Designing a minibinder against the bacterial quinol monooxygenase YgiN

The target is YgiN: MVKVGLFVRLEARPGKEADVEAFLRDGLAVVQQELATITWYAIKLGPSTYGIFDTFADDAGRQAHLTGRVAAALMGRADELLSQVPVIEKIDILAAK

The starting binder is: SEDERQRRAFARFLAIIADQFQDGFRVLAANPGGPGAEERREEVREFARAYENFARVWRRRLQ

Predicted structure:
Amino acid sequence: MVKVGLFVRLEARPGKEADVEAFLRDGLAVVQQELATITWYAIKLGPSTYGIFDTFADDAGRQAHLTGRVAAALMGRADELLSQVPVIEKIDILAAK
Amino acid sequence: SEDERQRRAFARFLAIIADQFQDGFRVLAANPGGPGAEERREEVREFARAYENFARVWRRRLQ
Repeated sequence: MVKVGLFVRLEARPGKEADVEAFLRDGLAVVQQELATITWYAIKLGPSTYGIFDTFADDAGRQAHLTGRVAAALMGRADELLSQVPVIEKIDILAAK
Repeated sequence: SEDERQRRAFARFLAIIADQFQDGFRVLAANPGGPGAEERREEVREFARAYENFARVWRRRLQ
């Protein structure tokens, strides 16, 4: 049962939209190796705006994800890909199906 | 302002990530030899390097 999550918003630099999409699509294979990450969604919110919504059973799983390879890759490419610093929110899951 | 919003977002991102980074090293120090420990140690080191470079680059970019 999921209890906590993350919501991340990413604003692509002009001309980098396809690269951000590719980065996010490539992230799925990496996150599949994370046993504690229960769901992971890469989402498009607008013409240059992307996001990630993911869920965990507890804070320990979320902590492991935040220090994992997807997080490291995002930080490593943020300056190349993004016009703004990533916005990240820790969330509590009130209900899930 | 937009500049202030970006600086606050940066500070919040670093705060959230720094707490997790610190806890990750503490866990590794407490369990140095278990199965998979070396792979996890490498992950945490790669994460730490990425964090340091990110913080340096974006601190300059947002000044």

All structures and outcomes here are computed, so a prediction, not a laboratory measurement, decides how each candidate ranks.

What happens on changing the binder's aspartate 23 to glutamine? Asp23, in the first helix, only grazes the target's Gln63. The candidate ranks about the same, and the starting binder remains the parent sequence. Glutamine rests more fully against Gln63, but that contact appears to add little.

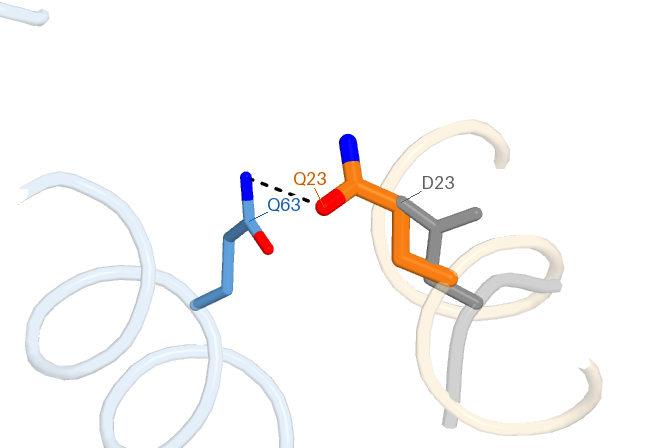
Aspartate 23 to glutamine beside the target's Gln63, with the old side chain gray, the new one orange and target residues blue. Throughout, dashed lines are the polar contacts of just the one model drawn; the text counts only contacts that most of the models share.

What about glutamine 20 to alanine, a turn earlier, where the binder lies against the target's Gln63 and Leu66? This substitution is predicted to stabilize the complex and enters the parent sequence. Alanine keeps both contacts, while the binder's Asp19 gains a hydrogen bond to Gln63 and its Ile16 reaches the target's Leu66 and Lys90. A smaller side chain probably lets the helix settle closer.

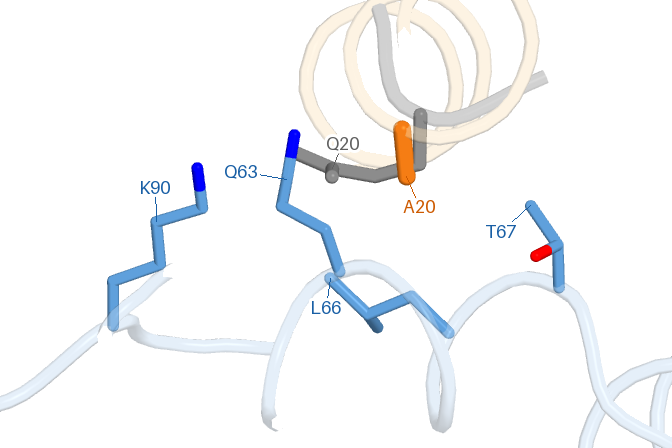
Glutamine 20 to alanine, with the target's Gln63, Leu66, Thr67 and Lys90.

Phe10, in the binder's first helix, leans on the target's Val85. How does phenylalanine 10 to leucine fare? The predicted effect is positive, and Leu10 is carried forward. It still meets Val85, now joined by the binder's Ala9, although the binder's Arg40 loses its hydrogen bonds to target Thr67 and its Glu43 stops packing against target Arg69. Leucine may fit beside the valine more comfortably than a rigid ring does.

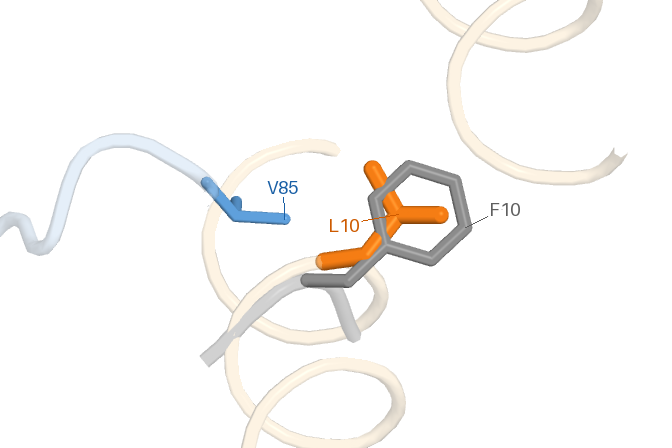
Phenylalanine 10 to leucine, next to the target's Val85.

Nearby, the binder's Arg12 donates a hydrogen bond to the backbone of target Ile88. What follows from arginine 12 to valine? The ranking hardly moves, so arginine stays. Valine cannot make that bond and only brushes Ile88, which suggests that the bond contributes little.

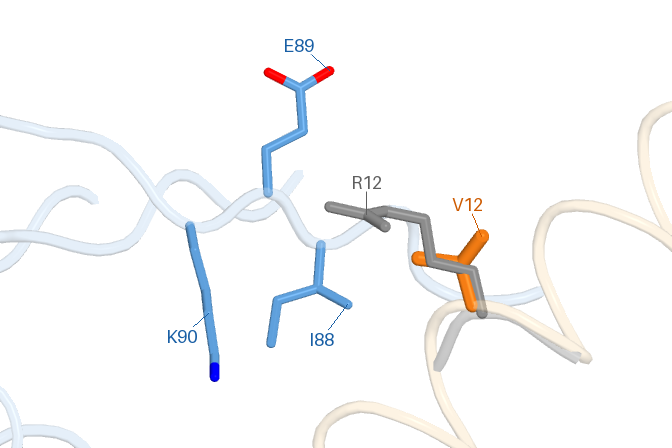
Arginine 12 to valine, with the target's Ile88, Glu89 and Lys90.

In the binder's second helix, Val57 rests against the target's Asp79. Does valine 57 to alanine make a difference? The predicted effect is neutral, and the parent sequence stands. Alanine still touches Asp79, so valine's extra methyl groups seem dispensable.

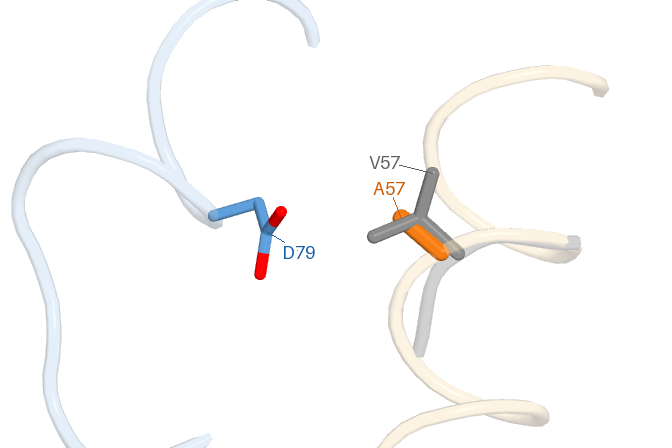
Valine 57 to alanine, beside the target's Asp79.

The binder's Asp23 now forms a hydrogen bond with target Gln63 and sits near the like charge of target Asp59. What does aspartate 23 to serine do? Affinity is expected to stay much the same, and aspartate is retained. Serine keeps the bond without the charge, but the binder's Asp19 loses its own bond to Gln63. With glutamine also neutral, this position appears tolerant of different polar residues.

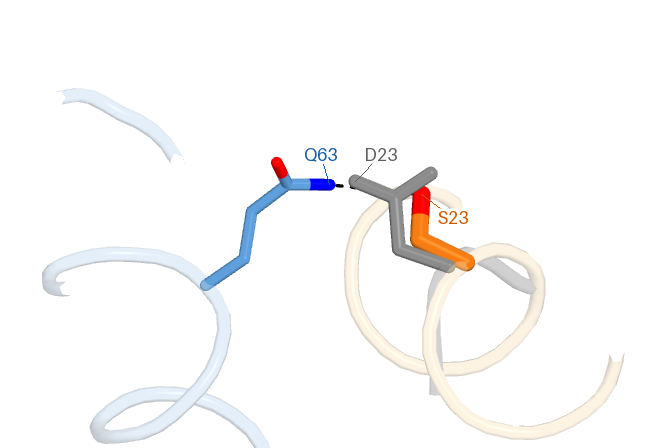
Aspartate 23 to serine, beside the target's Gln63.

How about glutamate 2 to alanine, at the start of the binder's first helix, where the side chain just skims target Gln84? This candidate ranks level with the parent sequence and is set aside. Alanine has no lasting contact with the target, and there was probably little to lose.

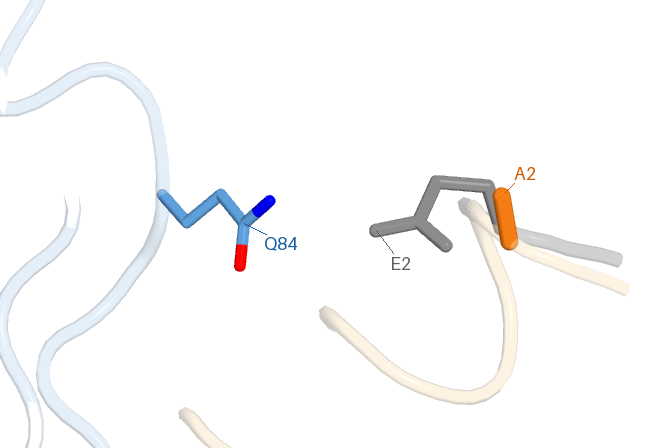
Glutamate 2 to alanine, near the target's Gln84.

The binder's Ala9 sits against Val85 in a target strand. What comes of alanine 9 to glutamate? Predicted stability is essentially unchanged, so alanine remains. Glutamate extends to the target's Val87 as well, and the binder's Asp19 gains a salt bridge with target Lys90. The contacts do not explain why these additions bring no benefit.

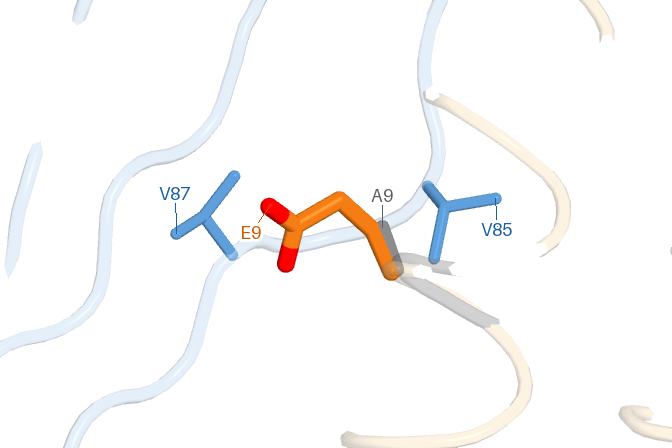
Alanine 9 to glutamate, with the target's Val85 and Val87.

Ile17, in the binder's first helix, touches the target's Leu66. Does isoleucine 17 to leucine, which simply moves a branch along the side chain, matter? It is expected to enhance affinity and joins the parent sequence. Leucine reaches target Met75 as well as Leu66, and the binder's Arg40 and Glu43 recover their lost contacts with target Thr67 and Arg69. Meanwhile, binder Ile16 leaves target Leu66 and Lys90, and binder Phe47 leaves target Ala71. Branching farther from the backbone probably suits this hydrophobic patch better.

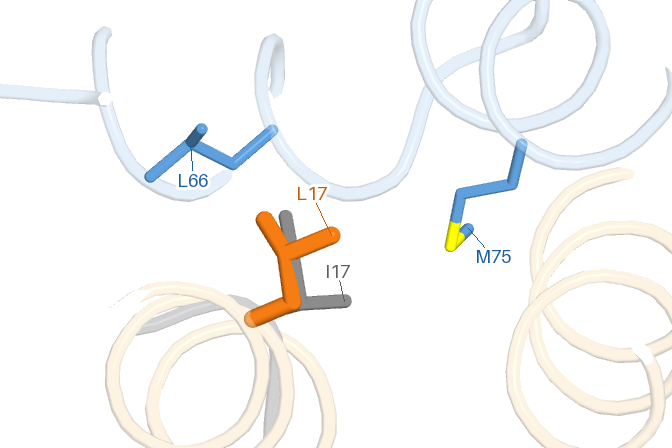
Isoleucine 17 to leucine, with the target's Leu66 and Met75.

Next door, the binder's Ile16 lies on target Ile88. What is the effect of isoleucine 16 to valine? The two versions rank about equally, and isoleucine is kept. Valine preserves the contact, so the shorter hydrophobic side chain appears sufficient.

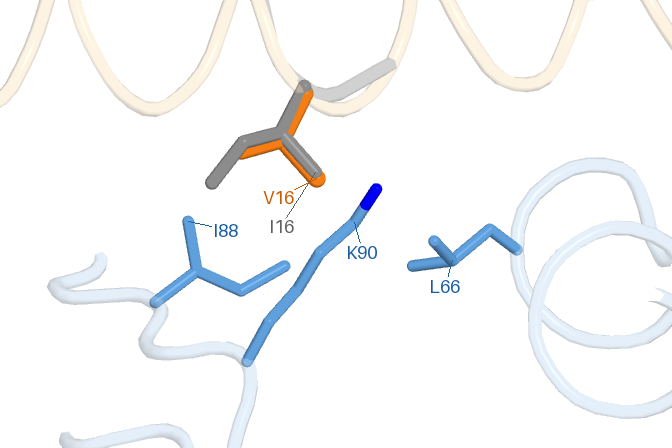
Isoleucine 16 to valine, with the target's Leu66, Ile88 and Lys90.

Tyr51, in the binder's second helix, presses against target Met75. Where does tyrosine 51 to methionine rank? It lands alongside the parent sequence and is not adopted. The new side chain also meets Met75, and binder Phe13 adds a contact with target Val85. Nonpolar contact seems to serve here with or without a ring.

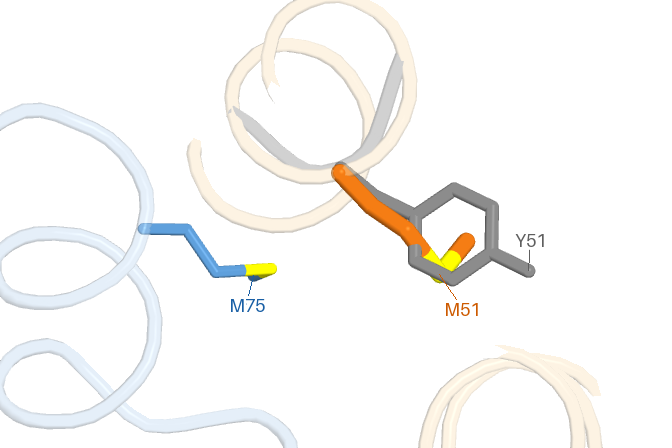
Tyrosine 51 to methionine, beside the target's Met75.

Back where the binder's Ala9 meets target Val85, what about alanine 9 to leucine? No real change in affinity is predicted, and alanine again stays. Leucine spans the target's Val85 and Val87, while binder Arg5 comes near the like charge of target Arg9. Since glutamate gives the same outcome, reaching Val87 seems to offer little.

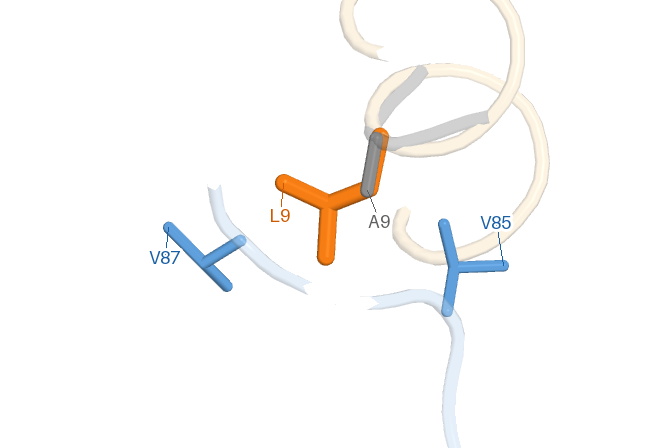
Alanine 9 to leucine, with the target's Val85 and Val87.

Phe21, in the binder's first helix, makes only glancing contact with target Thr67. How does the complex respond to phenylalanine 21 to leucine? The predicted effect is negligible, leaving the parent sequence as it is. Leucine likewise just skims Thr67. Binder Phe47 gains contacts with target Ala71 and Ala72, and binder Ala20 loses touch with target Gln63. Position 21 is probably peripheral to the interface.

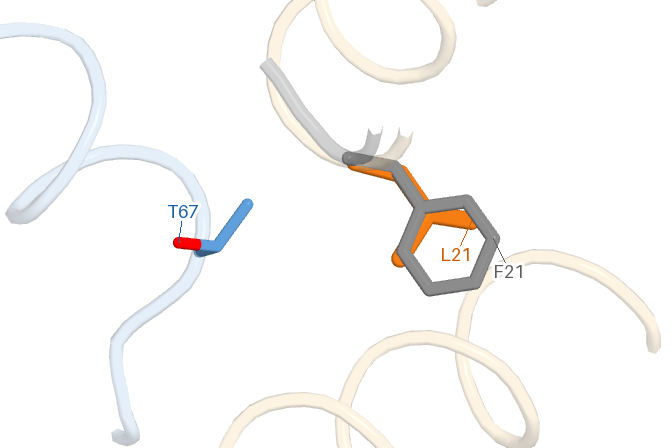
Phenylalanine 21 to leucine, near the target's Thr67.

Near the end of the binder's second helix, Arg61 sits close to the like charge of target Arg13, forms a salt bridge with target Asp79 and donates hydrogen bonds to the backbone of target Leu82 and Ser83. What happens with arginine 61 to phenylalanine? It is predicted to destabilize the complex greatly, and arginine is retained. The ring rests on target Val85 but makes none of those polar interactions. Their loss probably outweighs any relief from repulsion, either here or between binder Asp23 and target Asp59, which also move apart.

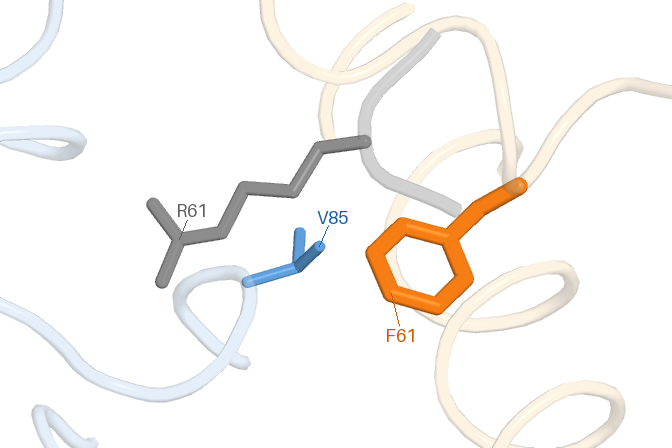
Arginine 61 to phenylalanine near the target's Val85, with the old binder laid onto the new pose.

Midway along that helix, the binder's Phe47 contacts the target's Leu66, Thr67 and Met75. How does phenylalanine 47 to leucine compare? It is expected to reduce affinity, so phenylalanine stays. Leucine touches target Thr67 and Ala72 but misses Leu66 and Met75. Elsewhere, binder Ile16 gains contact with target Lys90, and binder Arg61 loses its bond to target Ser83. The larger ring is probably needed to span the hydrophobic patch.

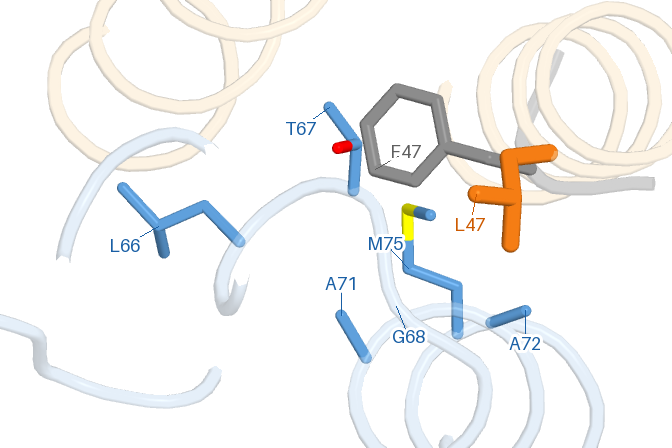
Phenylalanine 47 to leucine, among target residues including Leu66, Thr67, Ala72 and Met75.

The binder's Leu17 also touches target Leu66 and Met75. What does leucine 17 to methionine bring? The ranking holds steady, and leucine remains. Methionine keeps both contacts, supporting the idea that reaching Met75 is what separates these two residues from isoleucine.

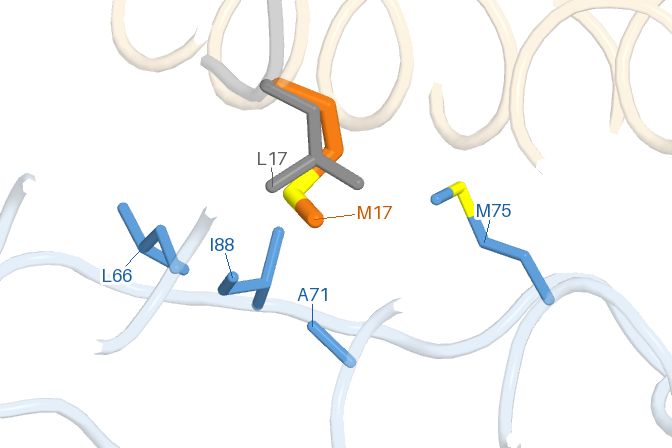
Leucine 17 to methionine, with the target's Leu66, Ala71, Met75 and Ile88.

The binder's Ala20 lies against target Gln63 and Leu66. What results from alanine 20 to histidine? The candidate ranks far lower, and alanine is kept. Histidine holds both contacts and adds packing and a hydrogen bond with target Lys90, but binder Asp19 loses its bond to Gln63 and binder Asp23 shifts away from target Asp59. As with glutamine, bulk here probably keeps the helix from seating well.

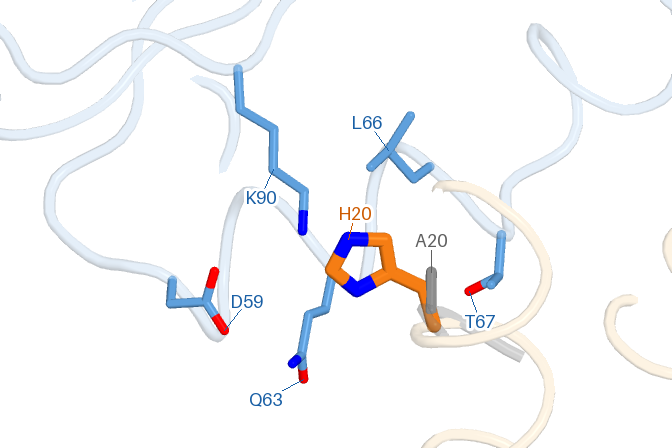
Alanine 20 to histidine, with the target's Asp59, Gln63, Leu66, Thr67 and Lys90.

The best design overall combines glutamine 20 to alanine, phenylalanine 10 to leucine and isoleucine 17 to leucine. It ranks far higher than the starting binder, and its interface is predicted with confidence.

Its sequence is: SEDERQRRALARFLAILADAFQDGFRVLAANPGGPGAEERREEVREFARAYENFARVWRRRLQ

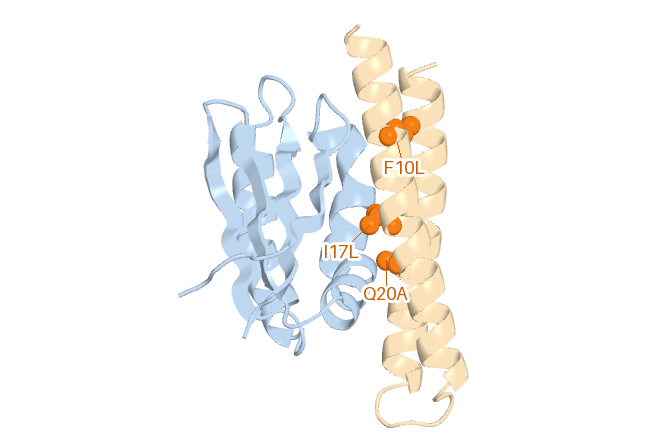
The whole final complex, with the target pale blue, the binder pale orange and the side chains that differ from the start as orange spheres.

The predictions favor a binder whose two helices cover the target's hydrophobic surface, from Leu66 and Met75 across to Val85, Pro86 and Ile88, with side chains of well-matched size. On the binder, that means phenylalanine at 47, leucine or methionine at 17, leucine at 10 and a small residue such as alanine at 20. The binder's Phe13, Phe54 and Trp58 also cover this surface, though no candidate tests them.

Among polar contacts, the predictions favor arginine at binder position 61, where it engages the target's Asp79 and nearby loop backbone. The binder's Arg40 bonds to target Thr67, and its Glu43 and Glu46 pair with target Arg69, but these too are untested. Binder positions 2, 9, 12, 16, 21, 23, 51 and 57 accept the substitutions tried with little predicted effect. The things to avoid are bulk at 20, a smaller side chain at 47 and a nonpolar ring in place of the arginine at 61.